The target was a bacterial glutaredoxin with this sequence: MDEATRARIEDLVKNNTVMLFMKGTPSFPMCGFSGRAVQVLKACGVDPKAIGSVNVLEDDAVRQGIKDYSQWPTIPQLYVKGEFIGGSDIMMEMYEAGELQKLLA

The starting design was an 87-residue minibinder with this sequence: SVRRLFERAARFGEEAIRALARERDELGYVHAHLEEIAEFIREILRTGEAEAARIRLALRELLRVVLAFTGDPELRRRIRRMLRRLR

A model of the two together, with the target as the first chain:
Amino acid sequence: MDEATRARIEDLVKNNTVMLFMKGTPSFPMCGFSGRAVQVLKACGVDPKAIGSVNVLEDDAVRQGIKDYSQWPTIPQLYVKGEFIGGSDIMMEMYEAGELQKLLA
Amino acid sequence: SVRRLFERAARFGEEAIRALARERDELGYVHAHLEEIAEFIREILRTGEAEAARIRLALRELLRVVLAFTGDPELRRRIRRMLRRLR
Repeated sequence: MDEATRARIEDLVKNNTVMLFMKGTPSFPMCGFSGRAVQVLKACGVDPKAIGSVNVLEDDAVRQGIKDYSQWPTIPQLYVKGEFIGGSDIMMEMYEAGELQKLLA
Repeated sequence: SVRRLFERAARFGEEAIRALARERDELGYVHAHLEEIAEFIREILRTGEAEAARIRLALRELLRVVLAFTGDPELRRRIRRMLRRLR
């Protein structure tokens, strides 16, 4: 991953309290896993307009770079307050346990 | 040992992916997603470079995805058992 891509990813995760790297956008998810991630955030009370997002289908450098940055193999990827949280099924697991709601409060 | 657990879980995960493919081959995006996770797990187990917490999360993600899509009660029971071991 080149330094420009790393710097972009760091700026994104540091400057957005809720940052979601996804396929599509929160308004128009383009993969079921990305759609589920958006739905989980909405269920936690997050305003969809407040979700920082990158559509990785339009940015291959970020798509590959975020996998290296997080050491996580798939999209979507959620960051909260600069910390990597997980993908869609980890988000669902945390939501079911009430843990994601606390993290986002 | 934790590494032996992770290696066993990874082999089971590969088996579970193949079983799901035989059961429901029409869900291409699910199979692609699972293969990305499986490839990641194979690499980090081979190199030993990832933290145990990250490996555990990847294994749980893989198994939870299979669990969400399989209708096979035997596979579901085996997955739930492994997920308990990966807590």

The site on the target combined the aromatic rings of Phe33 and Phe84, a loop containing Gln71, Trp72, Pro73 and Thr74, and a helix bearing Ser88, Asp89, Ile90 and Glu93. The binder's second helix lay against Phe33 and the loop, while its third helix reached from Trp72 across to the target helix and Phe33. All structures and effects on binding described here were computed, and none was tested experimentally. Each design was made from the best one so far, called the template, and compared with it.

The Val65→Leu mutant was predicted to bind the target less avidly than the template, which was the starting design. Val65, on the binder's third helix, had rested against the target's Phe33. The leucine design could not be placed reliably on the target, so a poor fit of the longer side chain was only a possible explanation. Valine stayed.

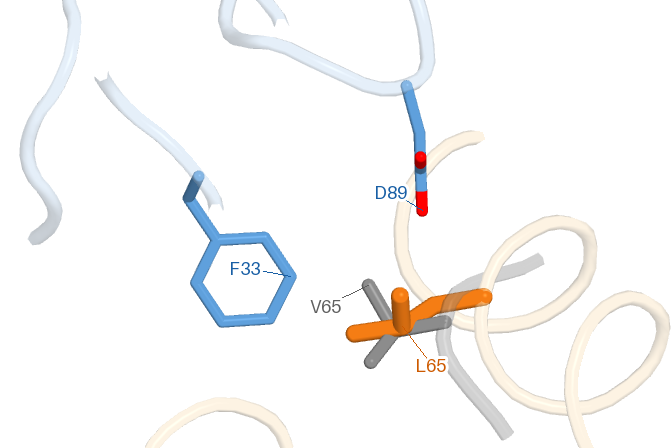
Val65→Leu is shown with the old side chain in gray, the new one in orange, and target residues Phe33 and Asp89 in blue. These views use one predicted model apiece and draw its polar contacts as dashes; the description keeps to bonds found in a majority of the models.

The model suggested that Asp25→Pro + Val65→Ile left affinity higher than before. Binder position 25, in a loop, made no consistent target contact with either side chain. Ile65 kept the contact with the target's Phe33 and also reached Asp89, plausibly because isoleucine adds a carbon while preserving valine's branching near the backbone. Elsewhere, the binder's Arg54 gained a hydrogen bond to the target backbone at Gln71, its Ala58 met target Trp72, and its Ile37 lost touch with target Pro73. Neither edit could be credited alone, and both entered the template.

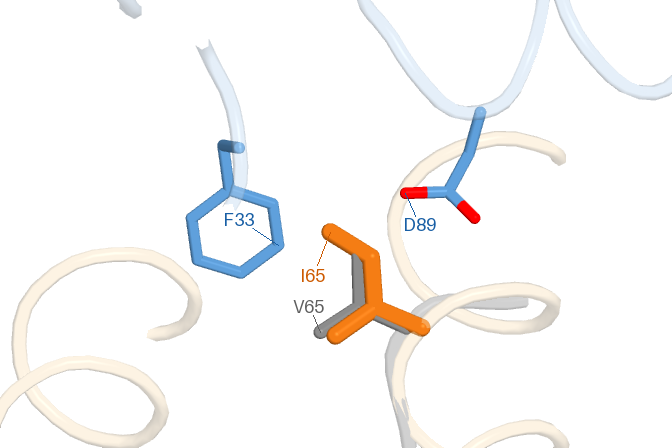
Val65→Ile is shown beside target residues Phe33 and Asp89.

Predicted affinity following Glu61→Arg turned out far lower. Glu61, on the binder's third helix, had nestled against the target's Trp72, Gly87, Asp89 and Ile90, hydrogen-bonding to the backbone of the latter two. A carboxylate can accept hydrogen bonds from backbone amides, whereas arginine's side chain is a donor. That mismatch was a likely cause, although the mutant gave no dependable bound structure. The edit was dropped.

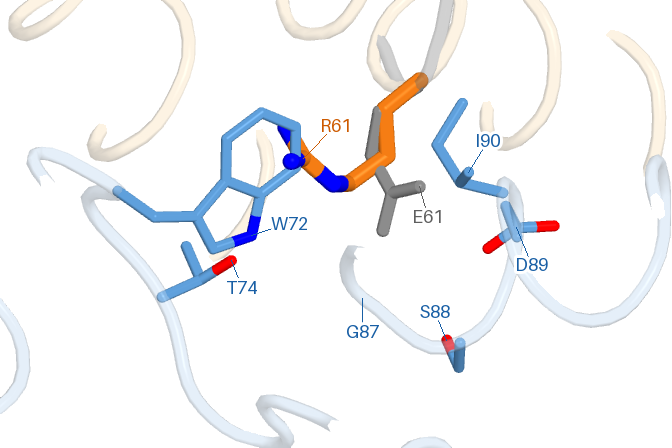
Glu61→Arg is overlaid on the template's pose, among target residues including Trp72, Asp89 and Ile90.

The Glu61→His mutant was expected to bind less avidly than the template. Histidine still touched the target's Trp72 and Asp89, but the backbone hydrogen bonds and the contacts with Gly87 and Ile90 disappeared. A new contact between the binder's Phe69 and the target's Phe33 apparently did not compensate, and the template kept glutamate.

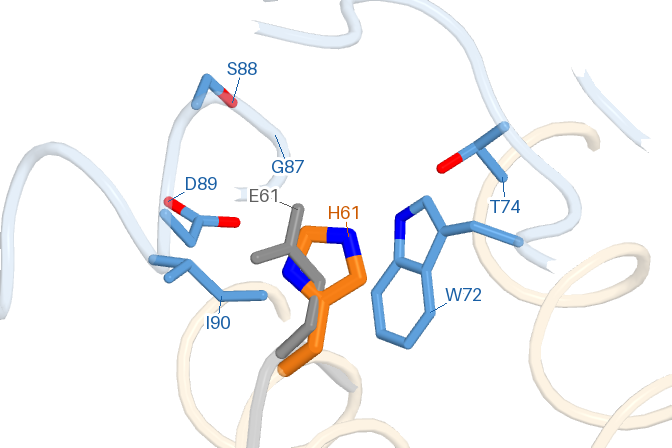
Glu61→His is shown near target residues Trp72, Gly87, Asp89 and Ile90.

According to the model, Arg64→Leu left affinity much higher than before. Arg64, on the binder's third helix, had touched the target's Asp89 and Glu93, with a hydrogen bond to the Asp89 backbone and a salt bridge to Glu96. Leucine gave up both polar links but kept the packing and extended it to the target's Ile90. Covering that hydrophobic side chain may have been worth more than polar links for which water competes. This design became the template.

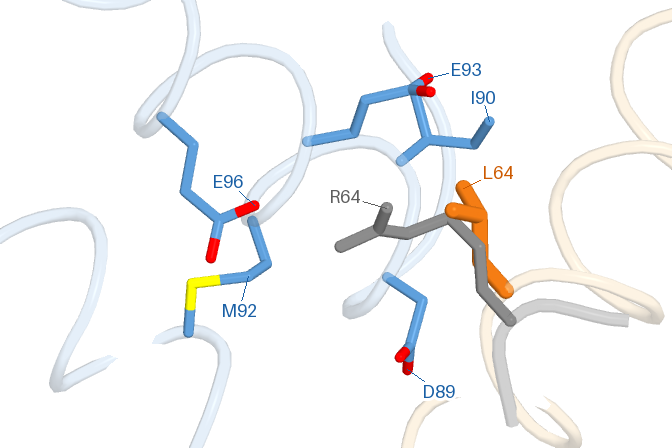
Arg64→Leu is shown facing target residues Asp89, Ile90, Met92, Glu93 and Glu96.

Computed affinity after His33→Glu + Arg54→Leu came out far lower. His33, on the binder's second helix, had lain against the target's Phe33 and Thr74. Arg54, on its third helix, had contacted the target's Trp72 and Phe84 and hydrogen-bonded to the backbone of Ser70. One edit put a charge beside an aromatic ring and the other removed a hydrogen-bond donor, so either could have hurt. No trustworthy pose emerged, and neither edit was kept.

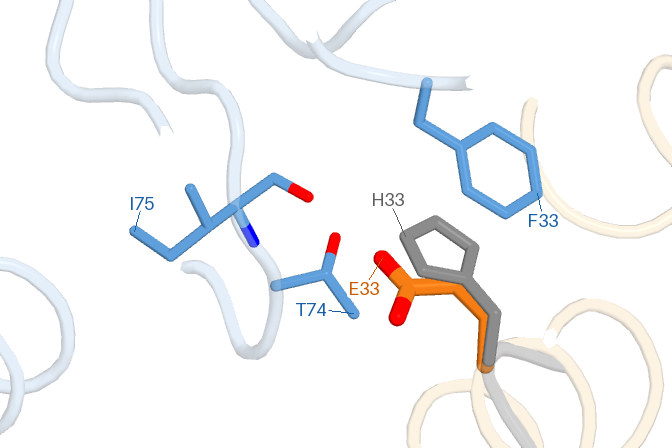
His33→Glu is shown with target residues Phe33, Thr74 and Ile75.

The Glu61→Lys mutant was predicted to bind far less avidly than the template. In this template, the binder's Glu61 hydrogen-bonded to the target backbone at Ser88 as well as Asp89 and Ile90. A positive charge might seem a better neighbor for the acidic Asp89, but lysine cannot accept those bonds, which probably mattered more. Its placement remained uncertain, and the template was unchanged.

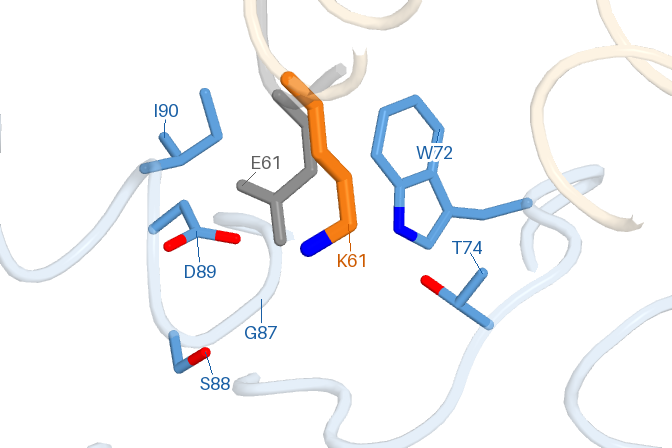
Glu61→Lys is shown among target residues Trp72, Ser88, Asp89 and Ile90.

The model indicated that Arg54→Ala left affinity much lower than before. Alanine is too short to reproduce arginine's reach across the target's Trp72 and Phe84, and its methyl group cannot hydrogen-bond to the Ser70 backbone. Although the mutant had no well-defined binding mode, this single edit implied that the binder's Arg54 mattered in its own right. Arginine was retained.

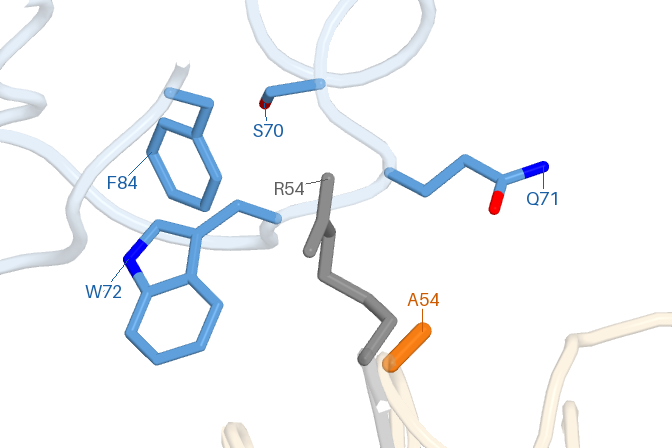
Arg54→Ala is shown next to target residues Ser70, Gln71, Trp72 and Phe84.

Modeled affinity following Ala68→Arg turned out far higher. Ala68, further along the binder's third helix, had only grazed the target's Arg36 and Asp89. The new arginine lay against Arg36 and formed a salt bridge with Asp89. This brought two positive charges close together, but the bridge and the added packing seemed to outweigh any repulsion. The edit joined the template.

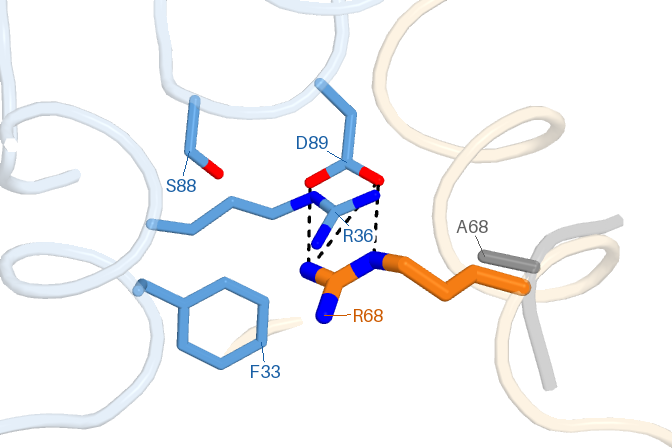
Ala68→Arg is shown with target residues Phe33, Arg36, Ser88 and Asp89.

The Arg60→Glu + Glu61→Lys mutant was expected to bind much less avidly than the template. On the binder's third helix, Arg60 had formed a salt bridge with the target's Glu93, while Glu61 held the target backbone from Ser88 to Ile90. Reversing both charges presumably disrupted both interactions, though no reliable complex was obtained. Because Glu61→Lys had already been very damaging alone, the cost of Arg60→Glu could not be judged. Both were discarded.

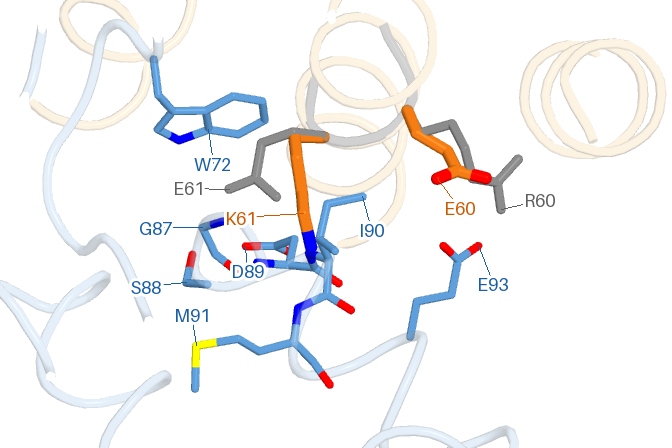
Arg60→Glu + Glu61→Lys is overlaid on the template's pose, near target residues Trp72, Asp89, Ile90 and Glu93.

The model suggested that Leu57→Phe left affinity far lower than before. Leu57, on the binder's third helix, had sat against the target's Trp72 and Ile90, and phenylalanine touched the same pair. The contacts therefore did not explain the loss, though a broad, rigid ring may have fitted this space less well. Leucine stayed.

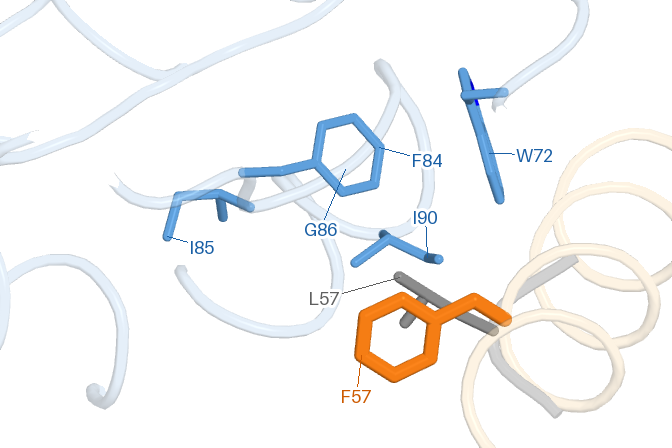
Leu57→Phe is shown beside target residues Trp72, Phe84 and Ile90.

Predicted affinity after Arg60→Lys + Ile65→Ser came out lower. The binder's Lys60 preserved the salt bridge to the target's Glu93. Ser65 exchanged isoleucine's packing against the target's Phe33 and Asp89 for a hydrogen bond to Asp89. Lost nonpolar contact with Phe33 was a plausible cause, but the edits were not tested separately. The template took neither.

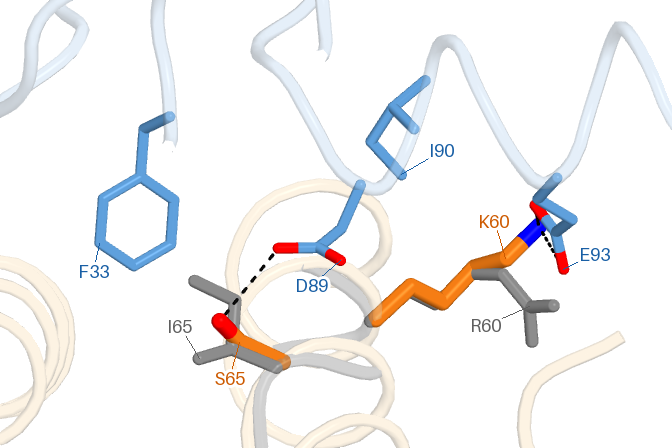
Arg60→Lys + Ile65→Ser is shown with target residues Phe33, Asp89, Ile90 and Glu93.

The Arg68→Asn mutant was predicted to bind less avidly than the template. Asparagine removed the positive charge beside the target's Arg36 and hydrogen-bonded to that residue, but it gave up the packing there and the salt bridge to Asp89. A short, neutral polar group appeared to be only a partial substitute, so arginine remained.

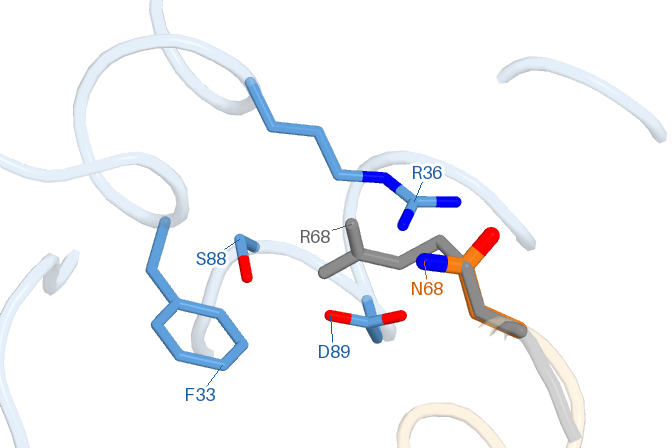
Arg68→Asn is shown near target residues Phe33, Arg36, Ser88 and Asp89.

In the model, Arg68→Ile left affinity much lower than before. Isoleucine merely brushed the target's Arg36 and Asp89, as alanine had, and the binder's Glu61 also lost its hydrogen bond to the target backbone at Ser88. Together, the variants at position 68 suggested that this charged patch rewarded a polar partner, especially one able to pair with Asp89. The edit was set aside.

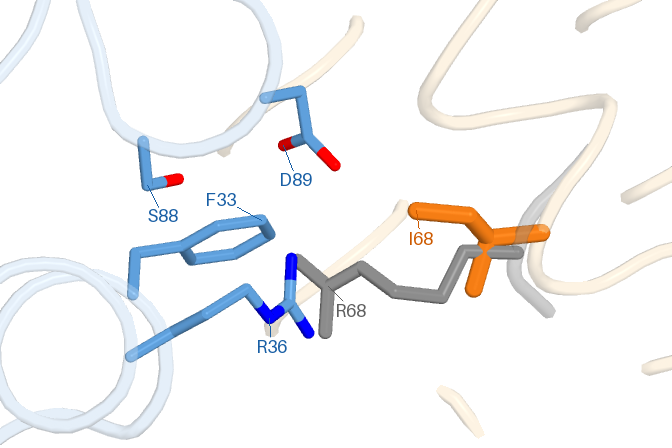
Arg68→Ile is shown facing target residues Phe33, Arg36, Ser88 and Asp89.

Computed affinity following Glu26→Phe + Phe40→Trp turned out far lower. Glu26, in a binder loop, had made no lasting contact with the target, while Phe40, on the second helix, had leaned on the target's Gln71 and Pro73. Tryptophan may have been too bulky there, or the loop edit may have disturbed the binder itself. The modeled complex was too uncertain to say, and both edits were dropped.

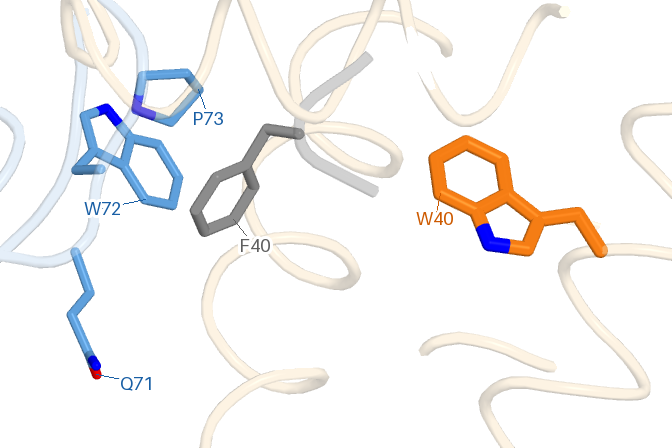
Phe40→Trp is overlaid on the template's pose, beside target residues Gln71, Trp72 and Pro73.

The Arg54→Glu mutant was expected to bind less avidly than the template. Glutamate made only glancing contact with the target's Gln71, losing the packing against Trp72 and Phe84 and the hydrogen bond to Ser70. As with alanine, the loss of a long hydrogen-bond donor was the likely cause, though the contacts did not make clear why glutamate cost less. The template kept Arg54.

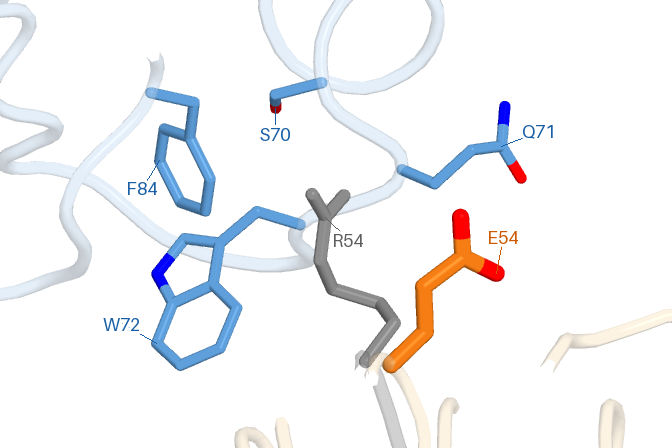
Arg54→Glu is shown with target residues Ser70, Gln71, Trp72 and Phe84.

The model suggested that Glu36→Ala left affinity about where it was. Glu36, on the binder's second helix, had formed a salt bridge with the target's Lys67 and rested on Thr74, whereas alanine scarcely reached Pro73 and Thr74. The bridge seemed to contribute little, as often happens when charged groups are nearly as well satisfied by water. With no clear gain, the template stayed as it was.

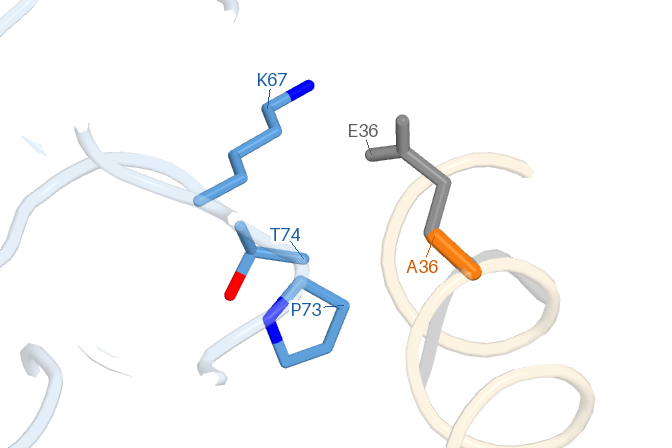
Glu36→Ala is shown next to target residues Lys67, Pro73 and Thr74.

Modeled affinity after Val30→Thr + Leu64→Glu came out lower. Thr30, on the binder's second helix, touched the target's Phe33 as valine had. Glu64 lost leucine's packing against the target's Asp89, Ile90 and Glu93 and put a negative charge near Glu93. That looked the likelier cause, although neither edit was isolated. The binder's Tyr29 gained a hydrogen bond to target Lys23 and a contact with target Cys31, apparently too little to offset the loss. Neither edit was kept.

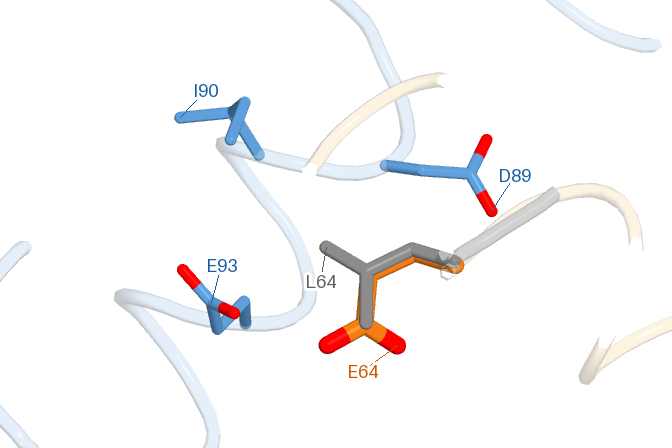
Leu64→Glu is shown facing target residues Asp89, Ile90 and Glu93.

The Glu61→Arg mutant, now made from the template carrying Leu64 and Arg68, was predicted to bind far less avidly than that template. This time the arginine could be placed, touching the target's Trp72, Asp89 and Ile90, but it made none of glutamate's backbone hydrogen bonds. The binder's Arg54 also lost its hold on target Ser70 and Trp72, and its Glu36 parted from target Thr74, suggesting that the disturbance spread across the interface. Glutamate stayed.

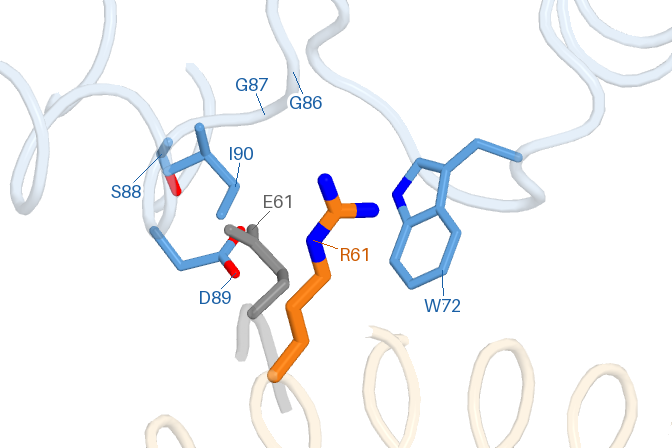
Glu61→Arg is shown among target residues Trp72, Ser88, Asp89 and Ile90.

The best design overall carried Asp25→Pro + Arg64→Leu + Val65→Ile + Ala68→Arg. It was predicted to bind far better than the starting design, and its interface was modeled with confidence. Its sequence was: SVRRLFERAARFGEEAIRALARERPELGYVHAHLEEIAEFIREILRTGEAEAARIRLALRELLLIVLRFTGDPELRRRIRRMLRRLR

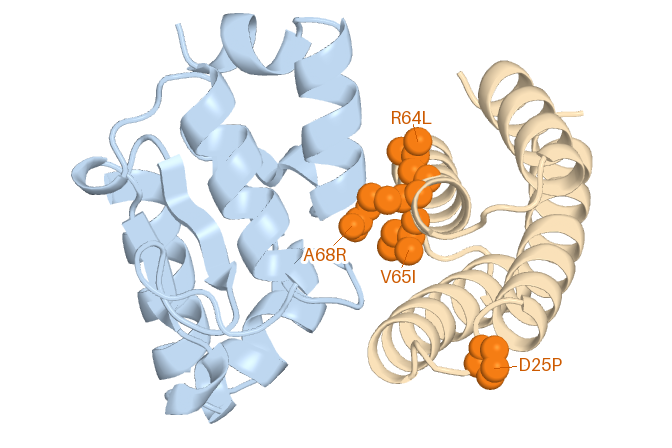
The whole final complex is shown with the target in pale blue, the binder in pale orange, and the side chains that differ from the start as orange spheres.

The predictions favored a binder anchored through its third helix. Position 61 called for glutamate, hydrogen-bonded to the target backbone from Ser88 to Ile90 despite the nearby charge of Asp89. Position 54 called for arginine, spanning the target's Trp72 and Phe84 and reaching the Ser70 backbone. Aliphatic side chains were preferred around these anchors: leucine at 57 against target Trp72 and Ile90, leucine at 64 against target Ile90, and isoleucine at 65 against target Phe33, though that isoleucine was introduced only together with Pro25. At position 68, arginine paired with the target's Asp89 fared best. The binder's second helix covered target Phe33 and the loop around Pro73 using its own Tyr29, Val30, His33, Ile37 and Phe40, but their individual worth, like that of its Arg60 salt bridge, was not isolated. Its Glu36 salt bridge appeared dispensable.

The predictions disfavored lysine, arginine or histidine at binder position 61, alanine or glutamate at 54, phenylalanine at 57, leucine at 65, and shorter uncharged side chains at 68, particularly nonpolar ones. They also leaned against a charge at 64 and serine at 65, although the evidence for Glu64 and Ser65 came from paired edits. Along the target's acidic helix, opposite charge alone was a poor guide: the favored side chain depended on whether a position faced backbone amides, a hydrophobic group or a reachable carboxylate.